The target was a HicA family toxin from a type II toxin-antitoxin system. Its binding site comprised a loop with flanking strand residues and a neighbouring, largely helical patch.

Target sequence: MKPPLLSGNEIIHAFLRAGYIKVGQRGSHVKLFLPAEQITLVVPNHREVDRWTLKGILKDAGIPVEKFIQLLK

The starting binder was an antibody Fv: VH: QVQLVQSGAEVKKPGASVKVSCKASGYTDTGLIIHWVRQAPGQGLEWIGKIDTVFGIPHFNQKFEDRATLTVDRSTSTVYMELSSLRSEDTAVYYCAKSVNGALDYWGQGTTVTVSS VL: DIQMTQSPSSLSASVGDRVTITCRTSGNIKKGLAWYQQKPGKAPKLLIYNADKLADAVPSRFSGSGSGTDYTLTISSLQPEDFATYYCQHSNVYSGTFGGGTKVEIK

Predicted structure:
Amino acid sequence: MKPPLLSGNEIIHAFLRAGYIKVGQRGSHVKLFLPAEQITLVVPNHREVDRWTLKGILKDAGIPVEKFIQLLK
Amino acid sequence: QVQLVQSGAEVKKPGASVKVSCKASGYTDTGLIIHWVRQAPGQGLEWIGKIDTVFGIPHFNQKFEDRATLTVDRSTSTVYMELSSLRSEDTAVYYCAKSVNGALDYWGQGTTVTVSS
Amino acid sequence: DIQMTQSPSSLSASVGDRVTITCRTSGNIKKGLAWYQQKPGKAPKLLIYNADKLADAVPSRFSGSGSGTDYTLTISSLQPEDFATYYCQHSNVYSGTFGGGTKVEIK
């Protein structure tokens, strides 16, 4: 299966829909926070986010990569 | 203000399954994290699992992982908890609850499930 | 997973008493702890979140404290409506474990 190459913007918008809020940014790195569960994520808002970076973000959020890809469609 | 309304009481025989619904209302534009918690008569609170309403990804207490299923119907804002292979010790009140600030601030009214032969 | 040990399992107290309930965790939960009150036949009610933050409309006689692995709920002057069972809880990305409960009874 070809790994997805997503933009930081696509990743950020998916998490905003899930109830995350933007609580900061340093350079290209956007800090998201889920108040309901007090989870913090840092997403590099690059045109193309490395798949290992995405996998790490999704692990911190408790989301399988396959499920996240399905939600973006 | 979010309200969680659960389906009515269930009486089941051992070996059957039960599916309890939890409908969220008064909430429209962001996802919810819904936890399921049960309480057997005279016993404490026992966490079953949780699910988010956007990704639909469940997480379970290991004790229930083989028998519990959590699902969401986004079109009706309803979360379902199904428990299979019921035993008498599954007799309990089952609650759904909404997460806020890492805690459960709104609780459904509870659904009594009775498992008897 | 984090295990939660709540003590005592029950206690008897009089109106006006100061009541202390403890919750000990198997690992550092960094104040990610909530306290609930439950009366018979009712759903639990949130009292404290983030170890020491009072939930809305909860009387100020309730307070929470602690850090790391040791947490405490205090009722500074017990009232008749405070006779109930109290639970601690921790949740993270994967779980939402409850303590065993403490029943506070009238003496």
């Amino acid at each position: 299966m070809k790994p997805p190459l997503l933009s930081g913007n696509e990743i950020i918008h998916a998490f905003l829909r899930a109830g995350y809020i933007k609580v900061g940014q340093r350079g290209s790195h956007v800090k998201l926070f889920l108040p309901a569960e007090q989870i913090t994520l840092v997403v590099p808002n690059h045109r193309e986010v490395d798949r290992w970076t995405l996998k790490g973000i999704l692990k911190d959020a408790g989301i399988p990569v396959e499920k996240f890809i399905q939600l973006l469609k | 203000q979010v309200q969680l309304v659960q389906s009515g009481a269930e009486v089941k025989k051992p070996g059957a399954s039960v599916k309890v619904s939890c409908k969220a209302s008064g909430y429209t534009d962001t996802g919810l994290i819904i936890h399921w918690v049960r309480q057997a008569p005279g016993q404490g609170l026992e966490w079953i699992g949780k699910i988010d309403t956007v990704f639909g990804i469940p997480h379970f207490n290991q004790k229930f992982e083989d028998r519990a299923t959590l699902t969401v119907d986004r079109s009706t804002s309803t979360v379902y908890m199904e428990l299979s292979s019921l035993r008498s010790e599954d007799t309990a009140v089952y609650y759904c609850a909404k997460s806020v600030n890492g805690a459960l601030d709104y609780w459904g009214q509870g659904t009594t499930v009775t498992v008897s032969s | 997973d984090i295990q939660m040990t709540q003590s005592p399992s029950s206690l008897s107290a009089s109106v006006g008493d100061r009541v202390t309930i403890t919750c000990r965790t198997s690992g550092n939960i960094k104040k990610g702890l909530a306290w609930y009150q439950q009366k018979p036949g009712k759903a639990p009610k949130l009292l404290i979140y983030n170890a020491d933050k009072l939930a809305d409309a909860v009387p100020s006689r309730f307070s929470g404290s602690g850090s790391g692995t040791d947490y405490t709920l205090t009722i500074s002057s017990l009232q008749p409506e405070d006779f109930a069972t109290y639970y601690c809880q921790h949740s993270n990305v994967y779980s939402g474990t409850f303590g065993g409960g403490t029943k506070v009874e009238i003496k």

Residues are numbered sequentially along each chain; binder positions are marked VH or VL, and all others belong to the target. All structures and binding effects came from computational prediction, not from experiment. Each trial modified the best design so far, termed the template.

## Trial 1: VH H35 and V54

VH H35->K replaced a hydrogen-bond partner of E37, and VH V54->I altered a residue resting against R17 and A18. Together, these mutations were predicted to disfavor binding. No reliable pose emerged, and neither change could be blamed individually.

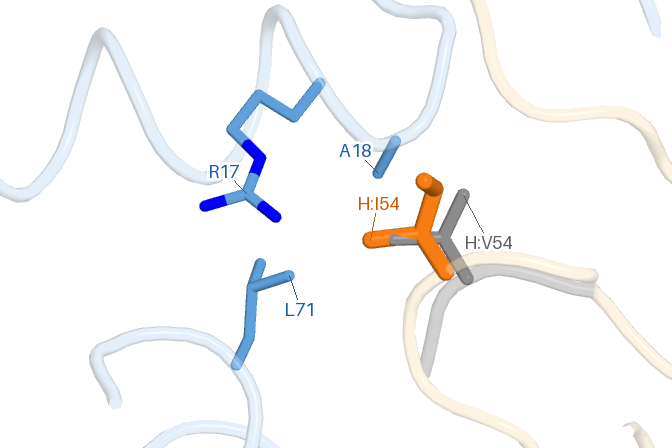
VH V54->I near R17, A18 and L71, with the old side chain gray, the new one orange and target residues blue. Throughout, dashed lines are the polar contacts of just the one model drawn; the text goes by what most predictions agree on, which may be fewer bonds.

## Trial 2: VH V54 and G102

VH V54->F enlarged the same valine, while VH G102->L replaced a glycine whose backbone hydrogen-bonded to that of A36. Under this pair, predicted affinity moved downward. The binder's placement became uncertain, possibly through crowding at either position.

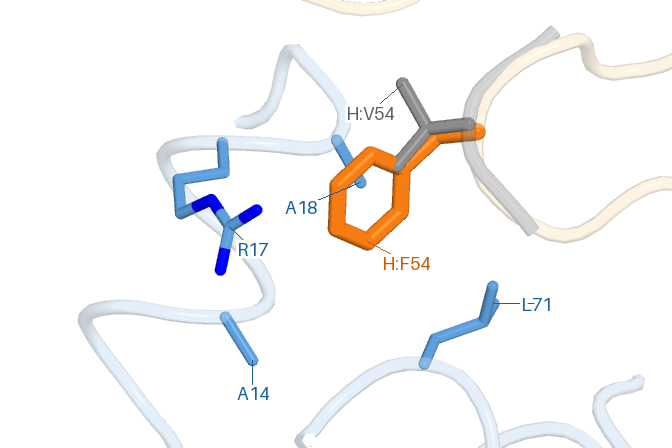
VH V54->F beside target A14, R17, A18 and L71.

## Trial 3: VL Y94

VL Y94->K removed a tyrosine that hydrogen-bonded to the K59 backbone and lay against G62. The prediction suggested essentially unchanged binding, and the template was retained. Lysine made no persistent target contact, implying that the tyrosine's interactions contributed little.

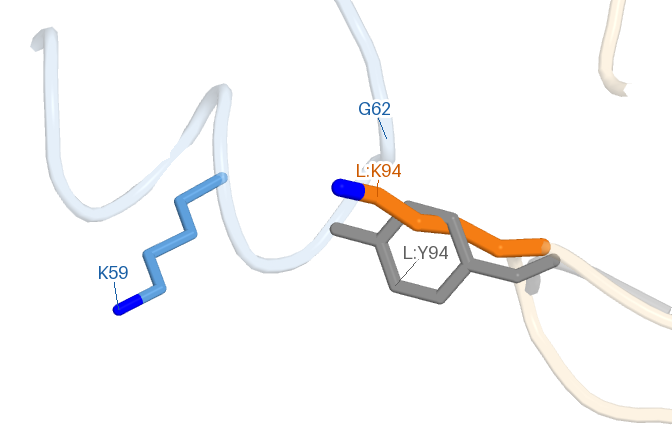
VL Y94->K with target K59 and G62.

## Trial 4: VL N92

VL N92->K changed a residue that only grazed E37. Carrying it, the binder formed a weaker predicted interaction than the template. No dependable pose was obtained, and the marginal original contact did not explain the loss.

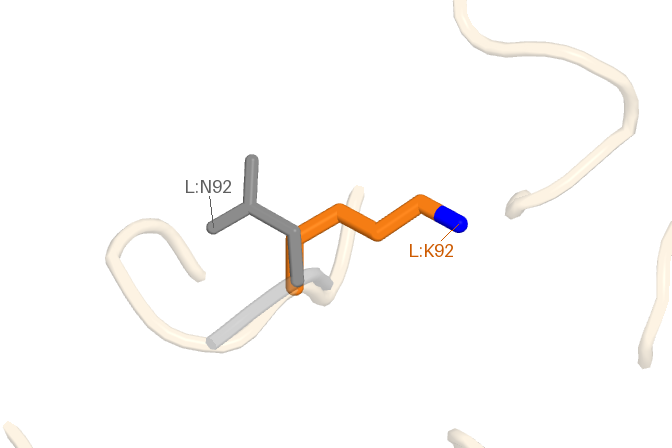
VL N92->K, with no target residue near enough to draw.

## Trial 5: VH T30 and I33

VH T30->G removed a side chain brushing R17 and G19, and VH I33->R replaced one packed against E37. Introducing both lowered predicted affinity and left the pose unresolved. Arginine may have fitted poorly despite complementing the glutamate's charge, although its effect was not isolated.

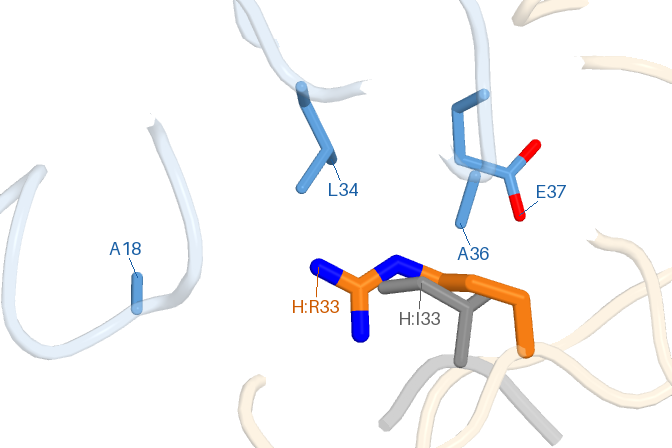
VH I33->R among target A18, L34, A36 and E37.

## Trial 6: VH K50

VH K50->L replaced the lysine that formed a salt bridge with E37. The modelled interface weakened severely. No trustworthy pose remained, probably because leucine could not compensate the glutamate's negative charge.

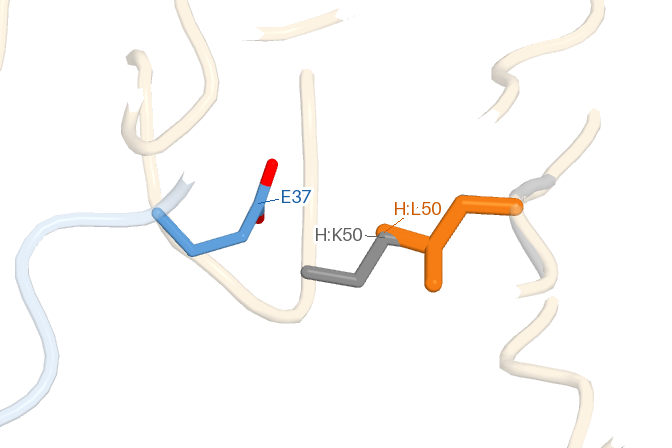
VH K50->L near target E37, with the variant overlaid on the template's pose.

## Trial 7: VH G56

VH G56->E added an acidic side chain at a CDR-H2 position lacking stable target contact. The mutation was predicted to favor binding, and the variant became the template. The glutamate likewise made no steady contact, and VH S99 ceased packing against A36, so the contacts did not explain the gain. An effect on loop conformation was possible.

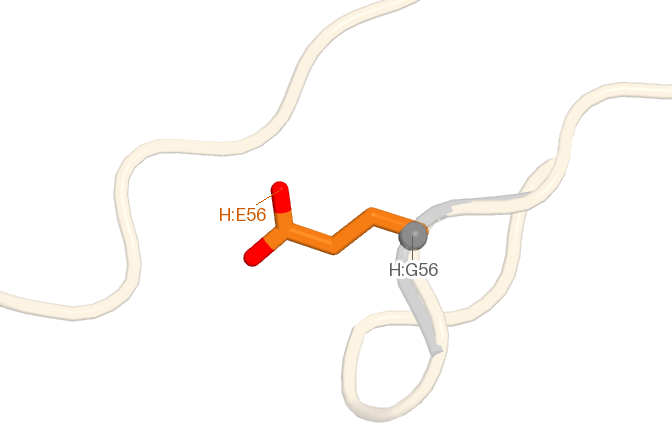
VH G56->E, with no target residue within drawing range.

## Trial 8: VH N101 and G102

VH N101->M and VH G102->L altered adjacent CDR-H3 residues, the first making backbone hydrogen bonds with P35 and Q38, the second with A36. Under these mutations, computed affinity fell sharply. The complex could not be modelled reliably, perhaps because the paired backbones were disturbed.

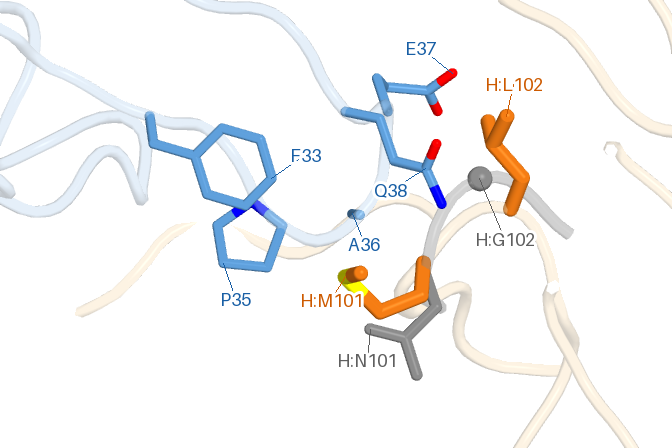
VH N101->M and G102->L alongside target F33, P35, A36, E37 and Q38.

## Trial 9: VH A103

VH A103->I enlarged a residue in faint contact with A36. The calculation suggested much poorer binding. No well-defined pose was found; the branched side chain may have lacked room or reshaped CDR-H3.

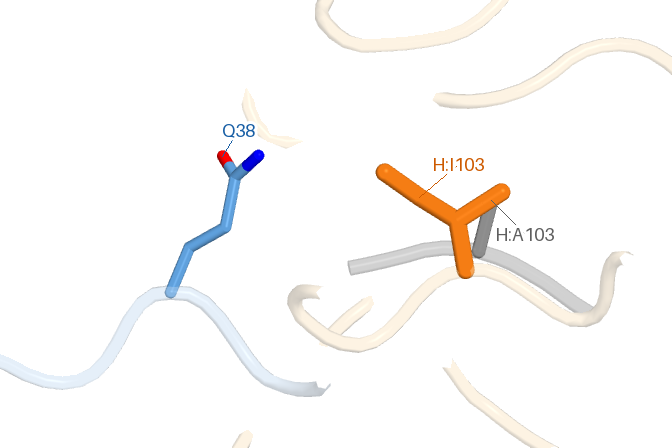
VH A103->I near target Q38, with the variant superimposed on the template's pose.

## Trial 10: VH N101

VH N101->M alone replaced the asparagine bonded to P35 and Q38. The resulting predicted interaction was far weaker than the template's, with no credible pose. Since methionine retains the same backbone groups, the polar amide had possibly helped to hold the loop in position.

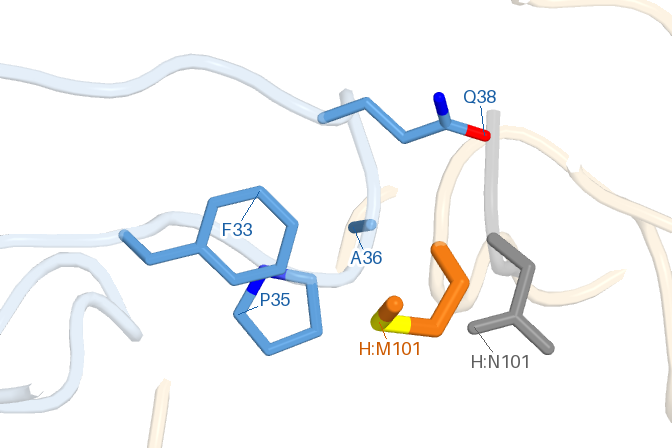
VH N101->M with target F33, P35, A36 and Q38.

## Trial 11: VH G102

VH G102->L alone replaced the glycine paired with the A36 backbone. Introducing it greatly lowered predicted affinity and left the binding mode uncertain. Close approach to the target loop probably required glycine's small size or conformational freedom. Either mutation of trial 8 was thus sufficient for a large predicted loss.

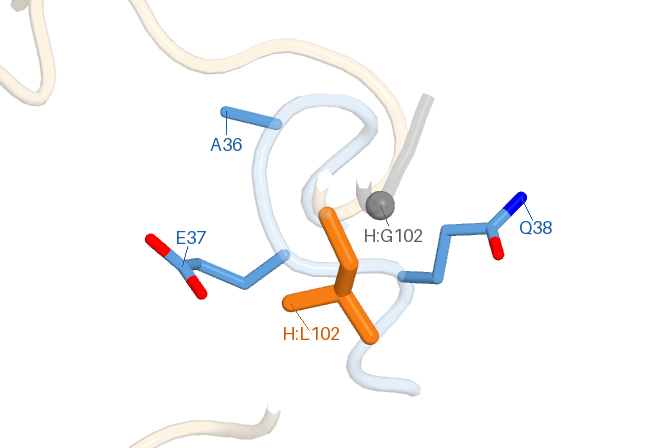
VH G102->L beside target A36, E37 and Q38.

## Trial 12: VH V100

VH V100->F enlarged a residue that lightly touched P35 and A36. The modelled interface weakened. Phenylalanine retained only a glancing contact with A36, suggesting that the ring added bulk without useful packing.

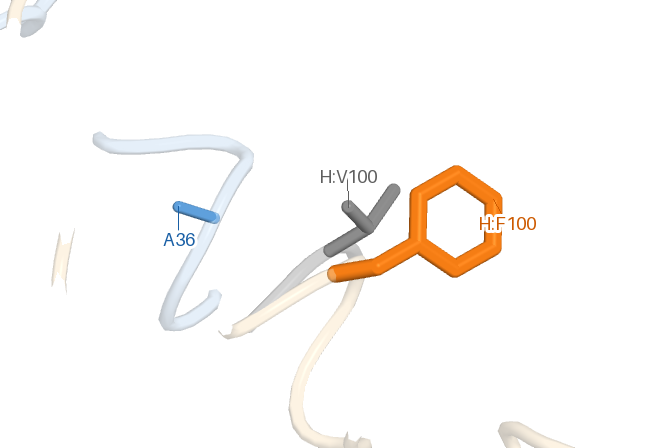
VH V100->F near target A36.

## Trial 13: VH V100 and G102

VH V100->F and VH G102->L together replaced the valine skimming P35 and A36 and the glycine bonded to A36. The combination was predicted to disfavor binding strongly. The pose was indeterminate, as with VH G102->L alone, which probably accounted for much of the loss.

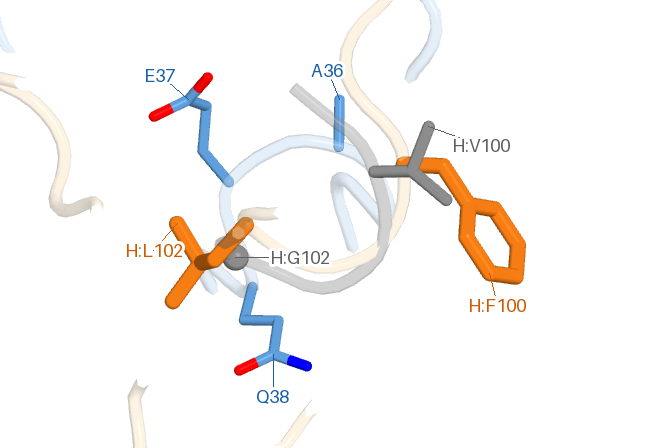
VH V100->F and G102->L with target A36, E37 and Q38.

## Trial 14: VH I57

VH I57->Y replaced an isoleucine packed against I63, P64 and K67. Under this mutation, predicted affinity rose, and it was carried forward with VH G56->E. Tyrosine contacted P64 and K67 but no longer I63. Its flat ring plausibly suited the proline ring and the aliphatic part of the lysine.

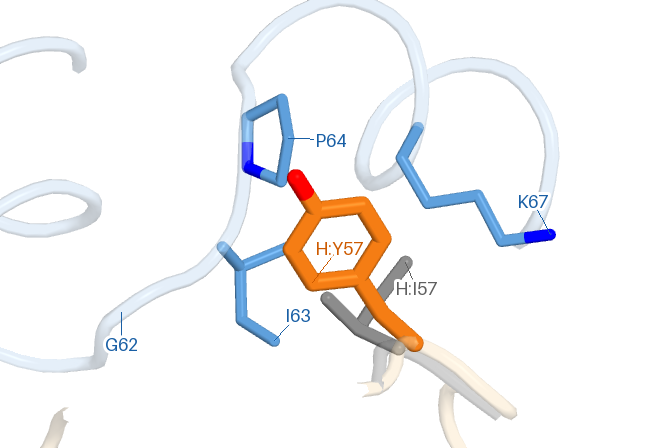
VH I57->Y beside target G62, I63, P64 and K67.

## Trial 15: VH G31 and N101

VH G31->I replaced a glycine grazing A18, and VH N101->Q lengthened the residue bonded to P35 and Q38. The prediction suggested much better binding, and both entered the template.

VH I31 lightly touched A18 and L34. VH Q101 paired with the backbone of A36 instead of P35 and kept the bond to Q38. Elsewhere, VH T30 gained packing against G19, and VH F55 against K67. The binder appeared to sit more snugly, and glutamine, unlike methionine, preserved an amide, but this trial could not apportion credit.

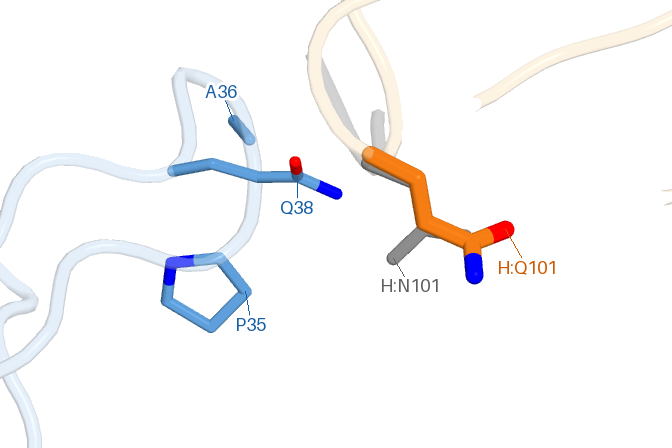
VH N101->Q with target P35, A36 and Q38.

## Trial 16: VH I31

VH I31->G removed the side chain brushing A18 and L34 while retaining VH Q101. Carrying this reversion, the binder formed a far weaker predicted interaction than the template, which was therefore kept.

Glycine only skimmed R17, A18 and G19. The three contacts gained in trial 15, to G19, K67 and the A36 backbone, disappeared, and VH R74 approached the similarly charged R17. Isoleucine therefore seemed to position the wider interface despite its own light contacts. Whether VH Q101 contributed to the earlier gain remained unresolved.

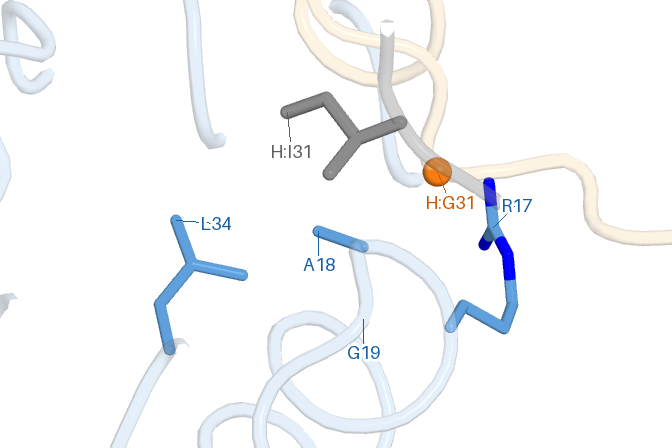
VH I31->G near target R17, A18, G19 and L34.

## The resulting design and the target's preferences

The best design overall, from trial 15, carried VH G31->I, G56->E, I57->Y and N101->Q. Its interface was modelled with confidence, and its predicted binding far exceeded that of the starting Fv.

Final sequence: VH: QVQLVQSGAEVKKPGASVKVSCKASGYTDTILIIHWVRQAPGQGLEWIGKIDTVFEYPHFNQKFEDRATLTVDRSTSTVYMELSSLRSEDTAVYYCAKSVQGALDYWGQGTTVTVSS VL: DIQMTQSPSSLSASVGDRVTITCRTSGNIKKGLAWYQQKPGKAPKLLIYNADKLADAVPSRFSGSGSGTDYTLTISSLQPEDFATYYCQHSNVYSGTFGGGTKVEIK

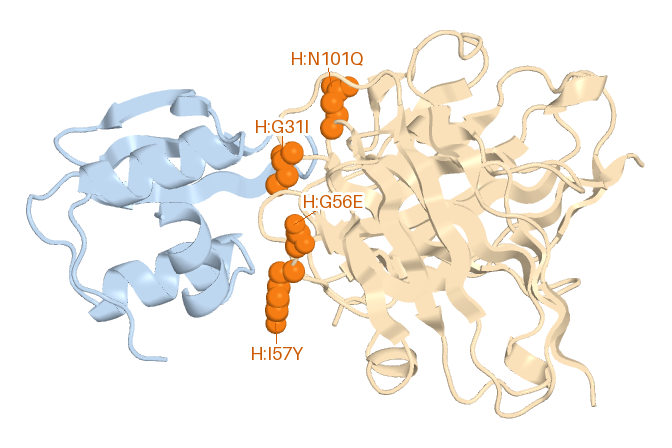
The final complex, with the target pale blue, the binder pale orange and side chains differing from the start shown as orange spheres.

The predictions favored a polar network around E37, comprising a positive charge at VH K50 and hydrogen bonds from VH H35 and S99, with VH I33 packed alongside. Against the A36 backbone, they favored glycine at VH 102, flanked by an amide side chain at VH 101 and a small one at VH 103.

On the helical patch, the favored design placed VH V54 against A18 and L71, and the aromatic VH F55, never varied, against F15, A18, I63, K67, F68 and L71. Tyrosine was preferred at VH 57, as were isoleucine at VH 31, in the presence of VH Q101, and glutamate at the non-contacting VH 56. VL Y94 appeared replaceable.

The predictions argued against removing the VH K50 charge, placing bulky hydrophobic residues at VH 100 to 103, restoring glycine at VH 31, or adding lysine at VL 92 merely because E37 lay nearby.